User: How does a small protein grip a site made of a strand edge, exposed hydrophobic side chains and scattered charges? The target is an acyl-CoA thioesterase from Allobacillus.

Target sequence: MKQISYIPNFEEWKKEFTYYIPIKVRFSETDMFGHVNNVSTFIYFEEARTSFIEEHKIFGELTGSVENVPVVSDLQCDYLKQMYFGQTIKLYCKIQQLGRSSMDIHYMATDEKDDICLTGRGRVVQINAKTGKSTPFSEEQLKIMESTKD

Starting minibinder: MSPLERALEVARRVARRYARENGIRFLDAEAVPEGDLVMVVVSHGDRSYALLVPADIEPEELARRFRELQEGR

In silico complex, binder last:
Amino acid sequence: MKQISYIPNFEEWKKEFTYYIPIKVRFSETDMFGHVNNVSTFIYFEEARTSFIEEHKIFGELTGSVENVPVVSDLQCDYLKQMYFGQTIKLYCKIQQLGRSSMDIHYMATDEKDDICLTGRGRVVQINAKTGKSTPFSEEQLKIMESTKD
Amino acid sequence: MSPLERALEVARRVARRYARENGIRFLDAEAVPEGDLVMVVVSHGDRSYALLVPADIEPEELARRFRELQEGR
């Protein structure tokens, strides 16, 4: 297994994922050899991340307006197995670590055989939409985010 | 030059400089629009990095962020 610095134990790390979305790989997301290109993998991360946040209402309020927004600062992807046009993959994500106004999210994609195709990580910062400055997570947000680890 | 074309030019320049400074023989760099930002993707071997940055990001700031990402992770 490839050594990946943010994954000290693959077996334990893999078991921590519960939330995923299915993604059917489209032709436009592959290169001339039929392999998923690097930009598309980060868009898959975005789709899973956005779905996860919306599902748990981490930044959203049922009543409407959004005062604080998640802003991605960086992403990393490590490729273990190629993905091809026509596959349906499971793109998992989970909150790995919480800071005062930021969180690290980890990602995993598996194929139909449950083989890991890629791993990833990224940092998301809570930004006040009006000021553009980072803003601490509220107590309610922290409770929600901790509950996703169960 | 469009903001996207500028961002790609900056990303390629920063990636080549980073490769030279670190003895890396080959890096791929791409830039694509992401809302009001640009997603800059740099790939080396079995690993890719992405940063979401303003299209007018200064080359030195982009270089700093990539260095931090590769060294601090």

Advisor: It has to replace the water around that edge with hydrogen bonds while accommodating the side chains nearby. In the starting model, the binder's third strand pairs with the target's backbone at Leu75 and Cys77, while its first two strands cover Val39 and Phe42 on a target helix. All structures here are computed, and each change's effect is inferred from the predicted interface, not measured. Every candidate is compared with the parent, the best design so far.

User: What happens with p.Met39Val and p.Arg65Thr?

Advisor: The candidate ranks far lower. In the parent, binder Met39 rests against target Phe42, and Arg65, on the binder's second helix, hydrogen-bonds to the backbone of target Ser73. The shorter replacements may not reach, but no reliable pose emerges to show it.

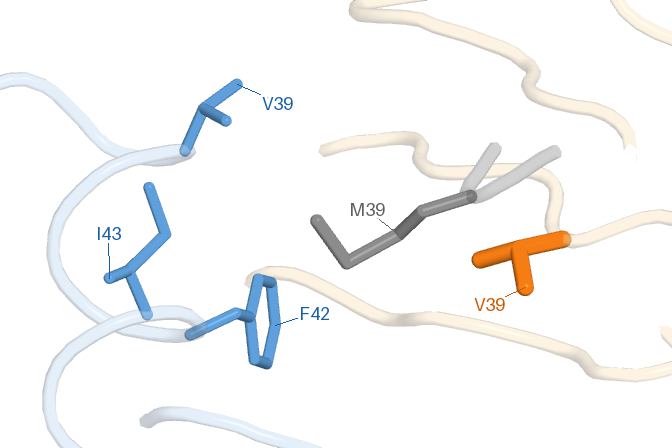
Binder p.Met39Val near target Val39, Phe42 and Ile43, with the old side chain gray, the new one orange and target residues blue. The close-ups each come from a single predicted structure, whose polar contacts are dashed; the discussion ignores those that don't recur across predictions.

User: And p.Val41Ile, p.Asp46Ser and p.Arg47Asn?

Advisor: Predicted binding is much weaker. The parent's Val41, on the second strand, covers target Val39 and Phe42. Its loop residue Asp46 makes backbone hydrogen bonds with target Lys2 and Tyr79, and Arg47 forms a salt bridge with target Asp78. The candidate's placement is too uncertain to say which change matters.

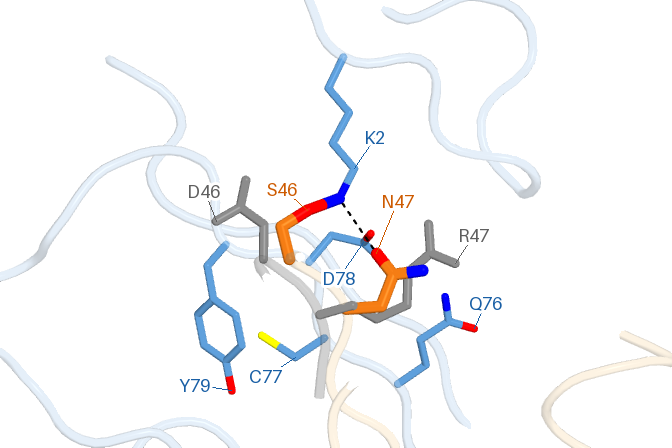
Binder p.Arg47Asn and p.Asp46Ser near target Lys2, Asp78 and Tyr79.

User: What about p.Val32Leu with p.Asp46Trp?

Advisor: The pair is expected to hurt badly. Binder Val32, on the first strand, originally touches target Val39. Tryptophan puts a bulky, uncharged ring where the binder's aspartate lay beside target Lys2, which may disturb the loop, though the model finds no dependable arrangement.

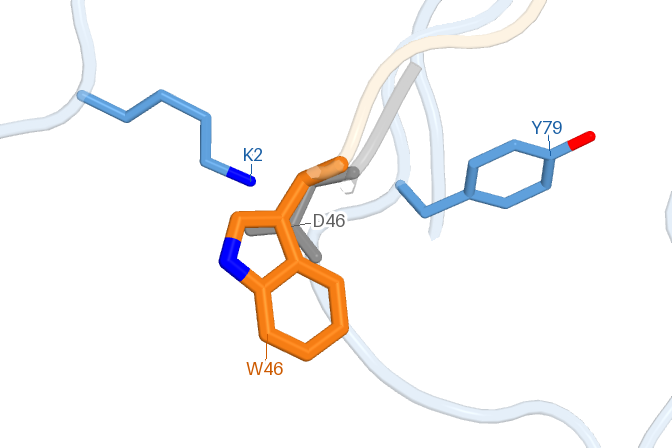
Binder p.Asp46Trp near target Lys2 and Tyr79.

User: How do p.Arg47Ser, p.Ala50Tyr and p.Arg65His fare?

Advisor: They rank worse. Binder Ser47 trades the salt bridge to target Asp78 for a hydrogen bond, and His65 loses target Ser73. On the third strand, Tyr50 keeps alanine's contacts with target Phe42 and Leu75 and adds Val72 and Asp74. However, the binder's first strand lets go of target Val39, perhaps because the larger ring shifts the sheet.

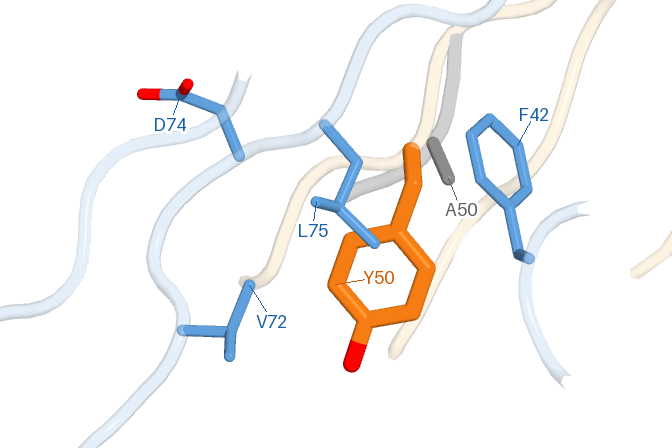
Binder p.Ala50Tyr among target Phe42, Val72, Asp74 and Leu75.

User: What do p.Val32Ala and p.Arg73Met do?

Advisor: The ranking is essentially unchanged. Binder Ala32 no longer reaches target Val39, and binder Met39 leaves target Phe42. At the binder's tail, Met73 removes a positive charge near target Arg121, lies against target Gln76 and makes a backbone hydrogen bond with target Ser5. Gains and losses may cancel, and the starting design remains the parent.

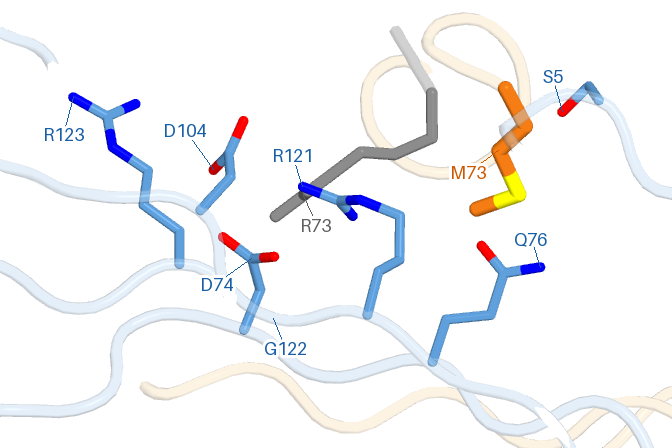
Binder p.Arg73Met near target Ser5, Gln76 and Arg121.

User: Suppose the replacements are p.Val41Leu, p.Asp46Asn and p.Tyr49Phe?

Advisor: The modelled interaction gets much weaker. Binder Leu41 meets target Asn38 and Tyr79 instead of Val39 and Phe42. Binder Asn46 loses the loop's hydrogen bonds, and Phe49 only grazes target Gln76, which the tyrosine lay against. The interface seems to have slipped, with no single replacement clearly responsible.

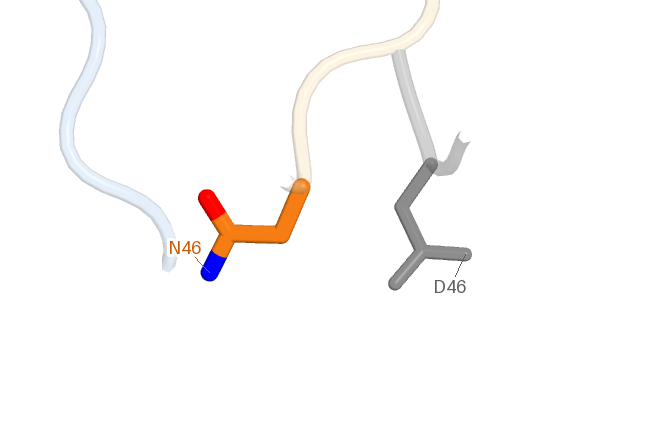
Binder p.Asp46Asn, with the parent laid onto the candidate's pose and no target residue close enough to draw.

User: What comes of p.Ser48His and p.Leu69His?

Advisor: This candidate ranks far worse. The parent's Ser48 fits against target Phe42, hydrogen-bonds to target Tyr79 and pairs with the backbone of target Cys77. Its Leu69, on the second helix, touches target Asp74. Histidine may be too large for the serine's space, but without a trustworthy pose that stays a guess.

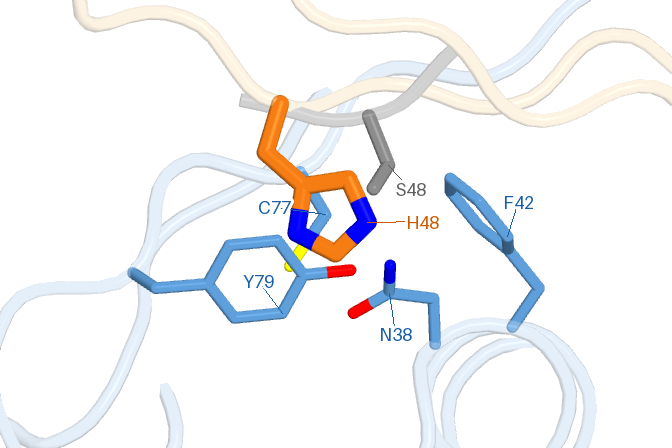
Binder p.Ser48His, laid onto the parent's pose, near target Asn38, Phe42, Cys77 and Tyr79.

User: And p.Glu34Arg with p.Arg47Asn?

Advisor: The candidate ranks higher and becomes the parent, carrying both replacements forward. Glu34, on the binder's first strand, sat close to another negative charge, target Glu46, and arginine turns that repulsion into a salt bridge. Binder Asn47 gives up the salt bridge to target Asp78 but stays against it. The charge reversal is the likelier benefit, although it is not tested alone.

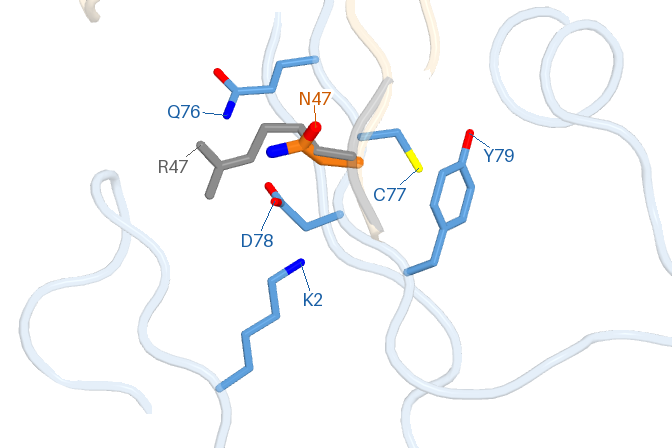
Binder p.Arg47Asn near target Gln76, Asp78 and Tyr79.

User: What about p.Tyr49Phe and p.Leu51Phe?

Advisor: Together they are expected to hurt. These third-strand binder residues keep their partners, Phe49 on target Gln76 and Phe51 on target Asp74, but binder Arg65 loses its hydrogen bond to target Ser73. A ring at position 51 may displace that arginine, though the contacts don't establish it.

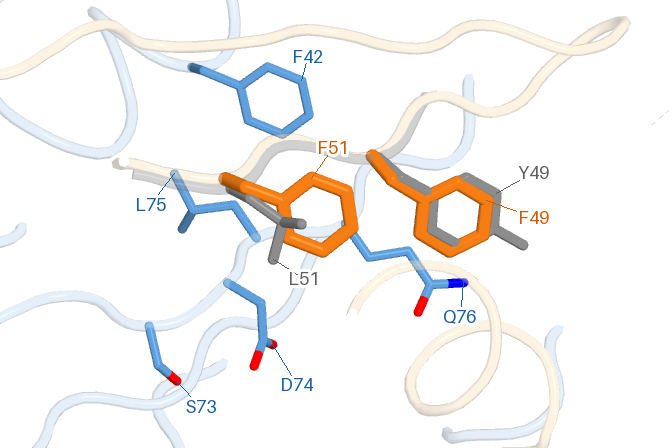
Binder p.Tyr49Phe and p.Leu51Phe near target Ser73, Asp74 and Gln76.

User: How does p.Val41Ile do with p.Ser43Phe?

Advisor: Predicted binding stays about the same, so the parent is kept. Binder Ile41 covers target Val39 and Phe42 as valine does, consistent with their similar branching. Binder Phe43 lies against target Asn38 instead of hydrogen-bonding to it, and binder Ser48 also loses its bond to that asparagine. The added nonpolar contact may compensate.

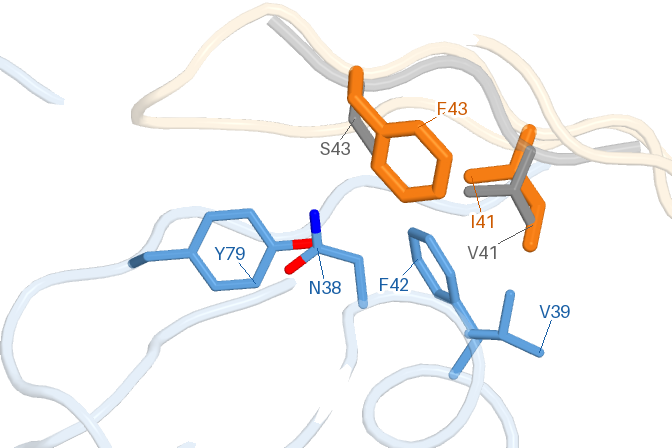
Binder p.Val41Ile and p.Ser43Phe near target Asn38, Val39 and Phe42.

User: What follows from p.Val41His and p.Asp46Asn?

Advisor: The ranking drops sharply. Binder His41, more polar than valine, leaves target Val39 and only brushes Phe42. Binder Asn46 keeps the backbone bond to target Tyr79 but loses the hydrogen bond and salt bridge that the parent's aspartate makes with target Lys2. Binder Arg34 also parts from target Glu46. Either replacement could loosen the fit.

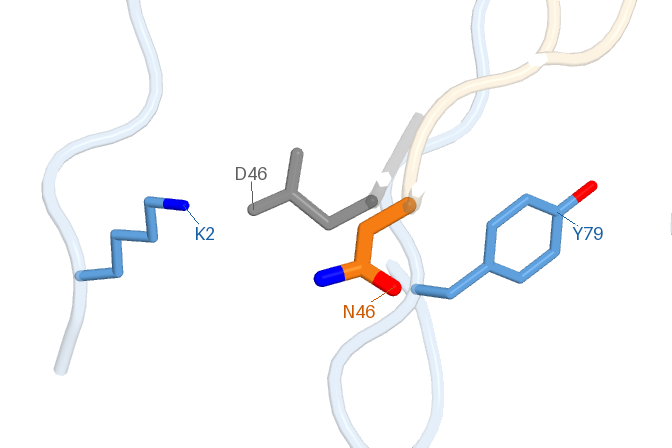
Binder p.Asp46Asn near target Lys2 and Tyr79.

User: And p.Asp46Gly with p.Leu52Phe?

Advisor: The modelled interaction becomes far weaker. Binder Gly46 loses the bonds to target Lys2 and Tyr79, and the first strand separates from target Val39 and Glu46. Binder Phe52, on the third strand, extends leucine's contact with target Val72 to Ser73 and Leu75, and pairs with Ser73's backbone. The losses apparently outweigh that gain.

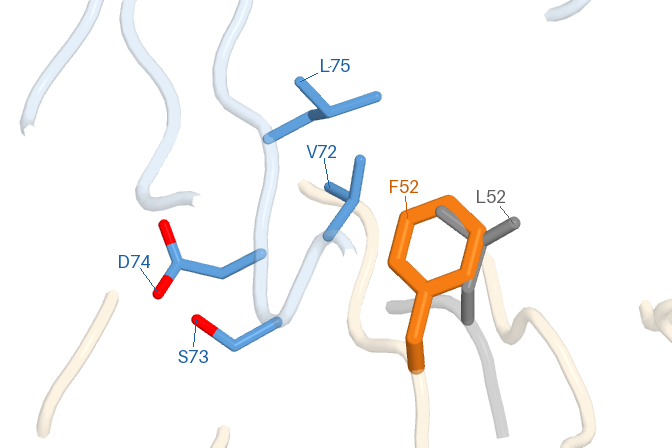
Binder p.Leu52Phe near target Val72, Ser73 and Leu75.

User: What do p.Arg34Tyr, p.Tyr49Ile and p.Arg73Tyr give?

Advisor: They rank lower. Binder Tyr34 hydrogen-bonds to target Glu46 but cannot form a salt bridge. Binder Ile49 still touches target Gln76, and Tyr73, like the arginine it replaces, scarcely meets the target. Losing the charge pair is a plausible cause, but it is not isolated.

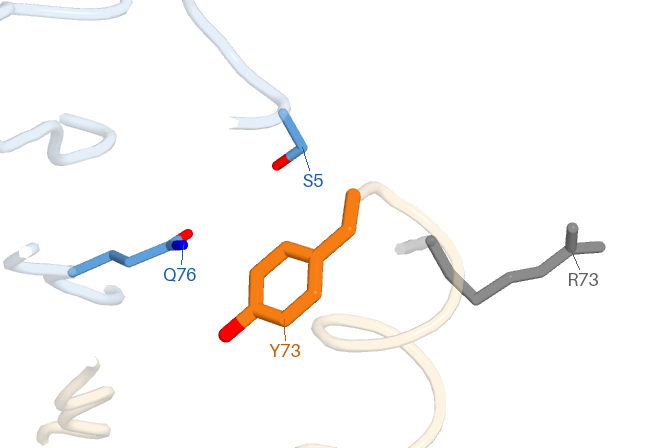
Binder p.Arg73Tyr near target Ser5 and Gln76, with the parent laid onto the candidate's pose.

User: How about p.Tyr49Phe with p.Leu52Phe?

Advisor: Predicted binding is stronger, and both replacements enter the parent. Binder Phe49 keeps tyrosine's contact with target Gln76. Binder Phe52 reaches target Leu75 as well as Val72 and adds a backbone bond with Ser73, while binder Ala50 loses its packing against Leu75. The ring probably covers this hydrophobic patch better. Each replacement appeared earlier in a lower-ranking candidate, which suggests the accompanying changes mattered there.

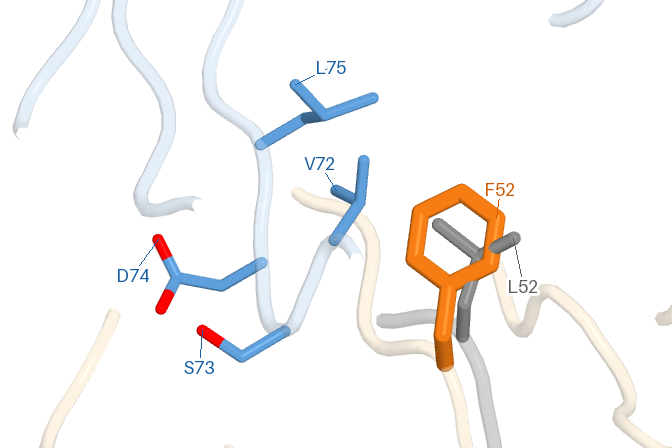
Binder p.Leu52Phe near target Val72, Ser73, Asp74 and Leu75.

User: What happens with p.Glu30Arg and p.Ser48Lys?

Advisor: The candidate ranks much worse and adopts a different pose. Arg30, on the binder's first strand, still touches target Val39. Binder Lys48 keeps a hydrogen bond to target Asn38, but leaves Phe42 and pairs with the backbone of target Tyr79 instead of Cys77. As with histidine, a larger side chain here may be incompatible with the original strand alignment.

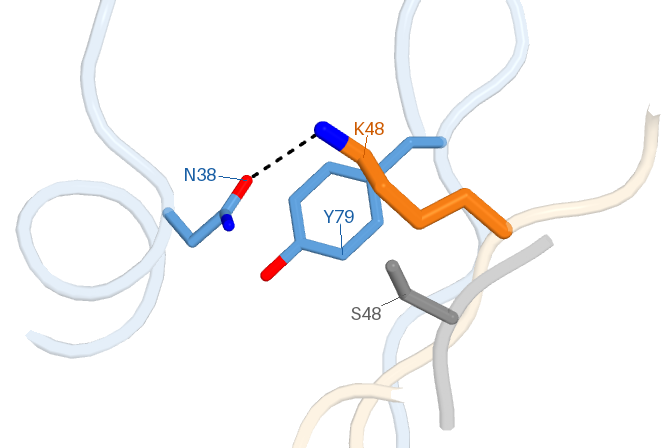
Binder p.Ser48Lys near target Asn38 and Tyr79, with the parent laid onto the candidate's pose.

User: And p.Pro3Arg, p.Ala15Gly and p.Val32Ile?

Advisor: These are expected to help, and all are kept. Binder positions 3 and 15, on the first helix, have no stable target contact before or after. Binder Ile32 loses valine's contact with target Val39, and binder Glu30 leaves it too. The contacts don't explain the improvement.

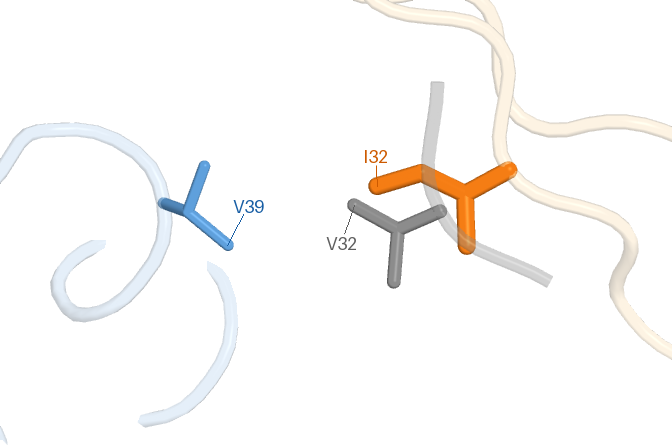
Binder p.Val32Ile near target Val39.

User: Which design is best overall?

Advisor: That candidate, which ranks far above the start and has a confidently predicted interface. It carries p.Pro3Arg, p.Ala15Gly, p.Val32Ile, p.Glu34Arg, p.Arg47Asn, p.Tyr49Phe and p.Leu52Phe.

Final sequence: MSRLERALEVARRVGRRYARENGIRFLDAEAIPRGDLVMVVVSHGDNSFALFVPADIEPEELARRFRELQEGR

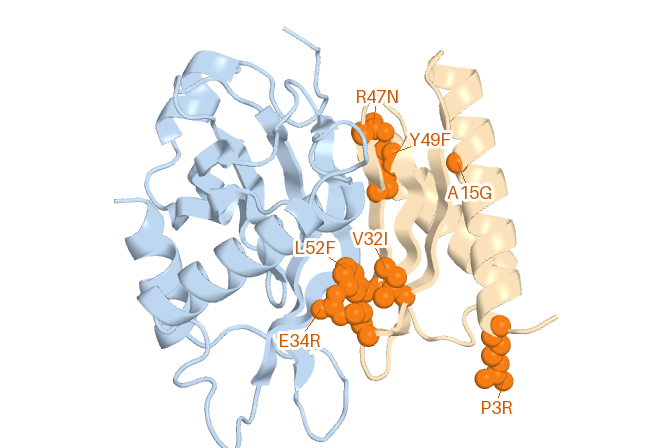
The final complex, with the target pale blue, the binder pale orange and side chains that differ from the start as orange spheres.

User: So what does this target want from a binder?

Advisor: The predictions favor extended backbone pairing, with binder Asp46, Ser48, Ala50 and Phe52 bonded to target Tyr79, Cys77, Leu75 and Ser73, respectively. Binder positions 48 and 50 appear to need small side chains against target Phe42, with valine or isoleucine at 41 beside them. There is room for phenylalanine at 52, over target Val72 and Leu75. Binder Phe49 lies on target Gln76, and leucines at 51 and 69 flank target Asp74.

At the edges, the predictions favor arginine at binder position 34, opposite target Glu46, and aspartate at 46, near target Lys2. The salt bridge to target Asp78 and the first strand's contact with target Val39 appear dispensable.

The changes to avoid are replacing binder Asp46, enlarging positions 48 or 50, putting leucine or histidine at 41, and perhaps adding a ring at 51. Every candidate with such a change ranks lower, but replacements always come in groups, so each preference remains an inference.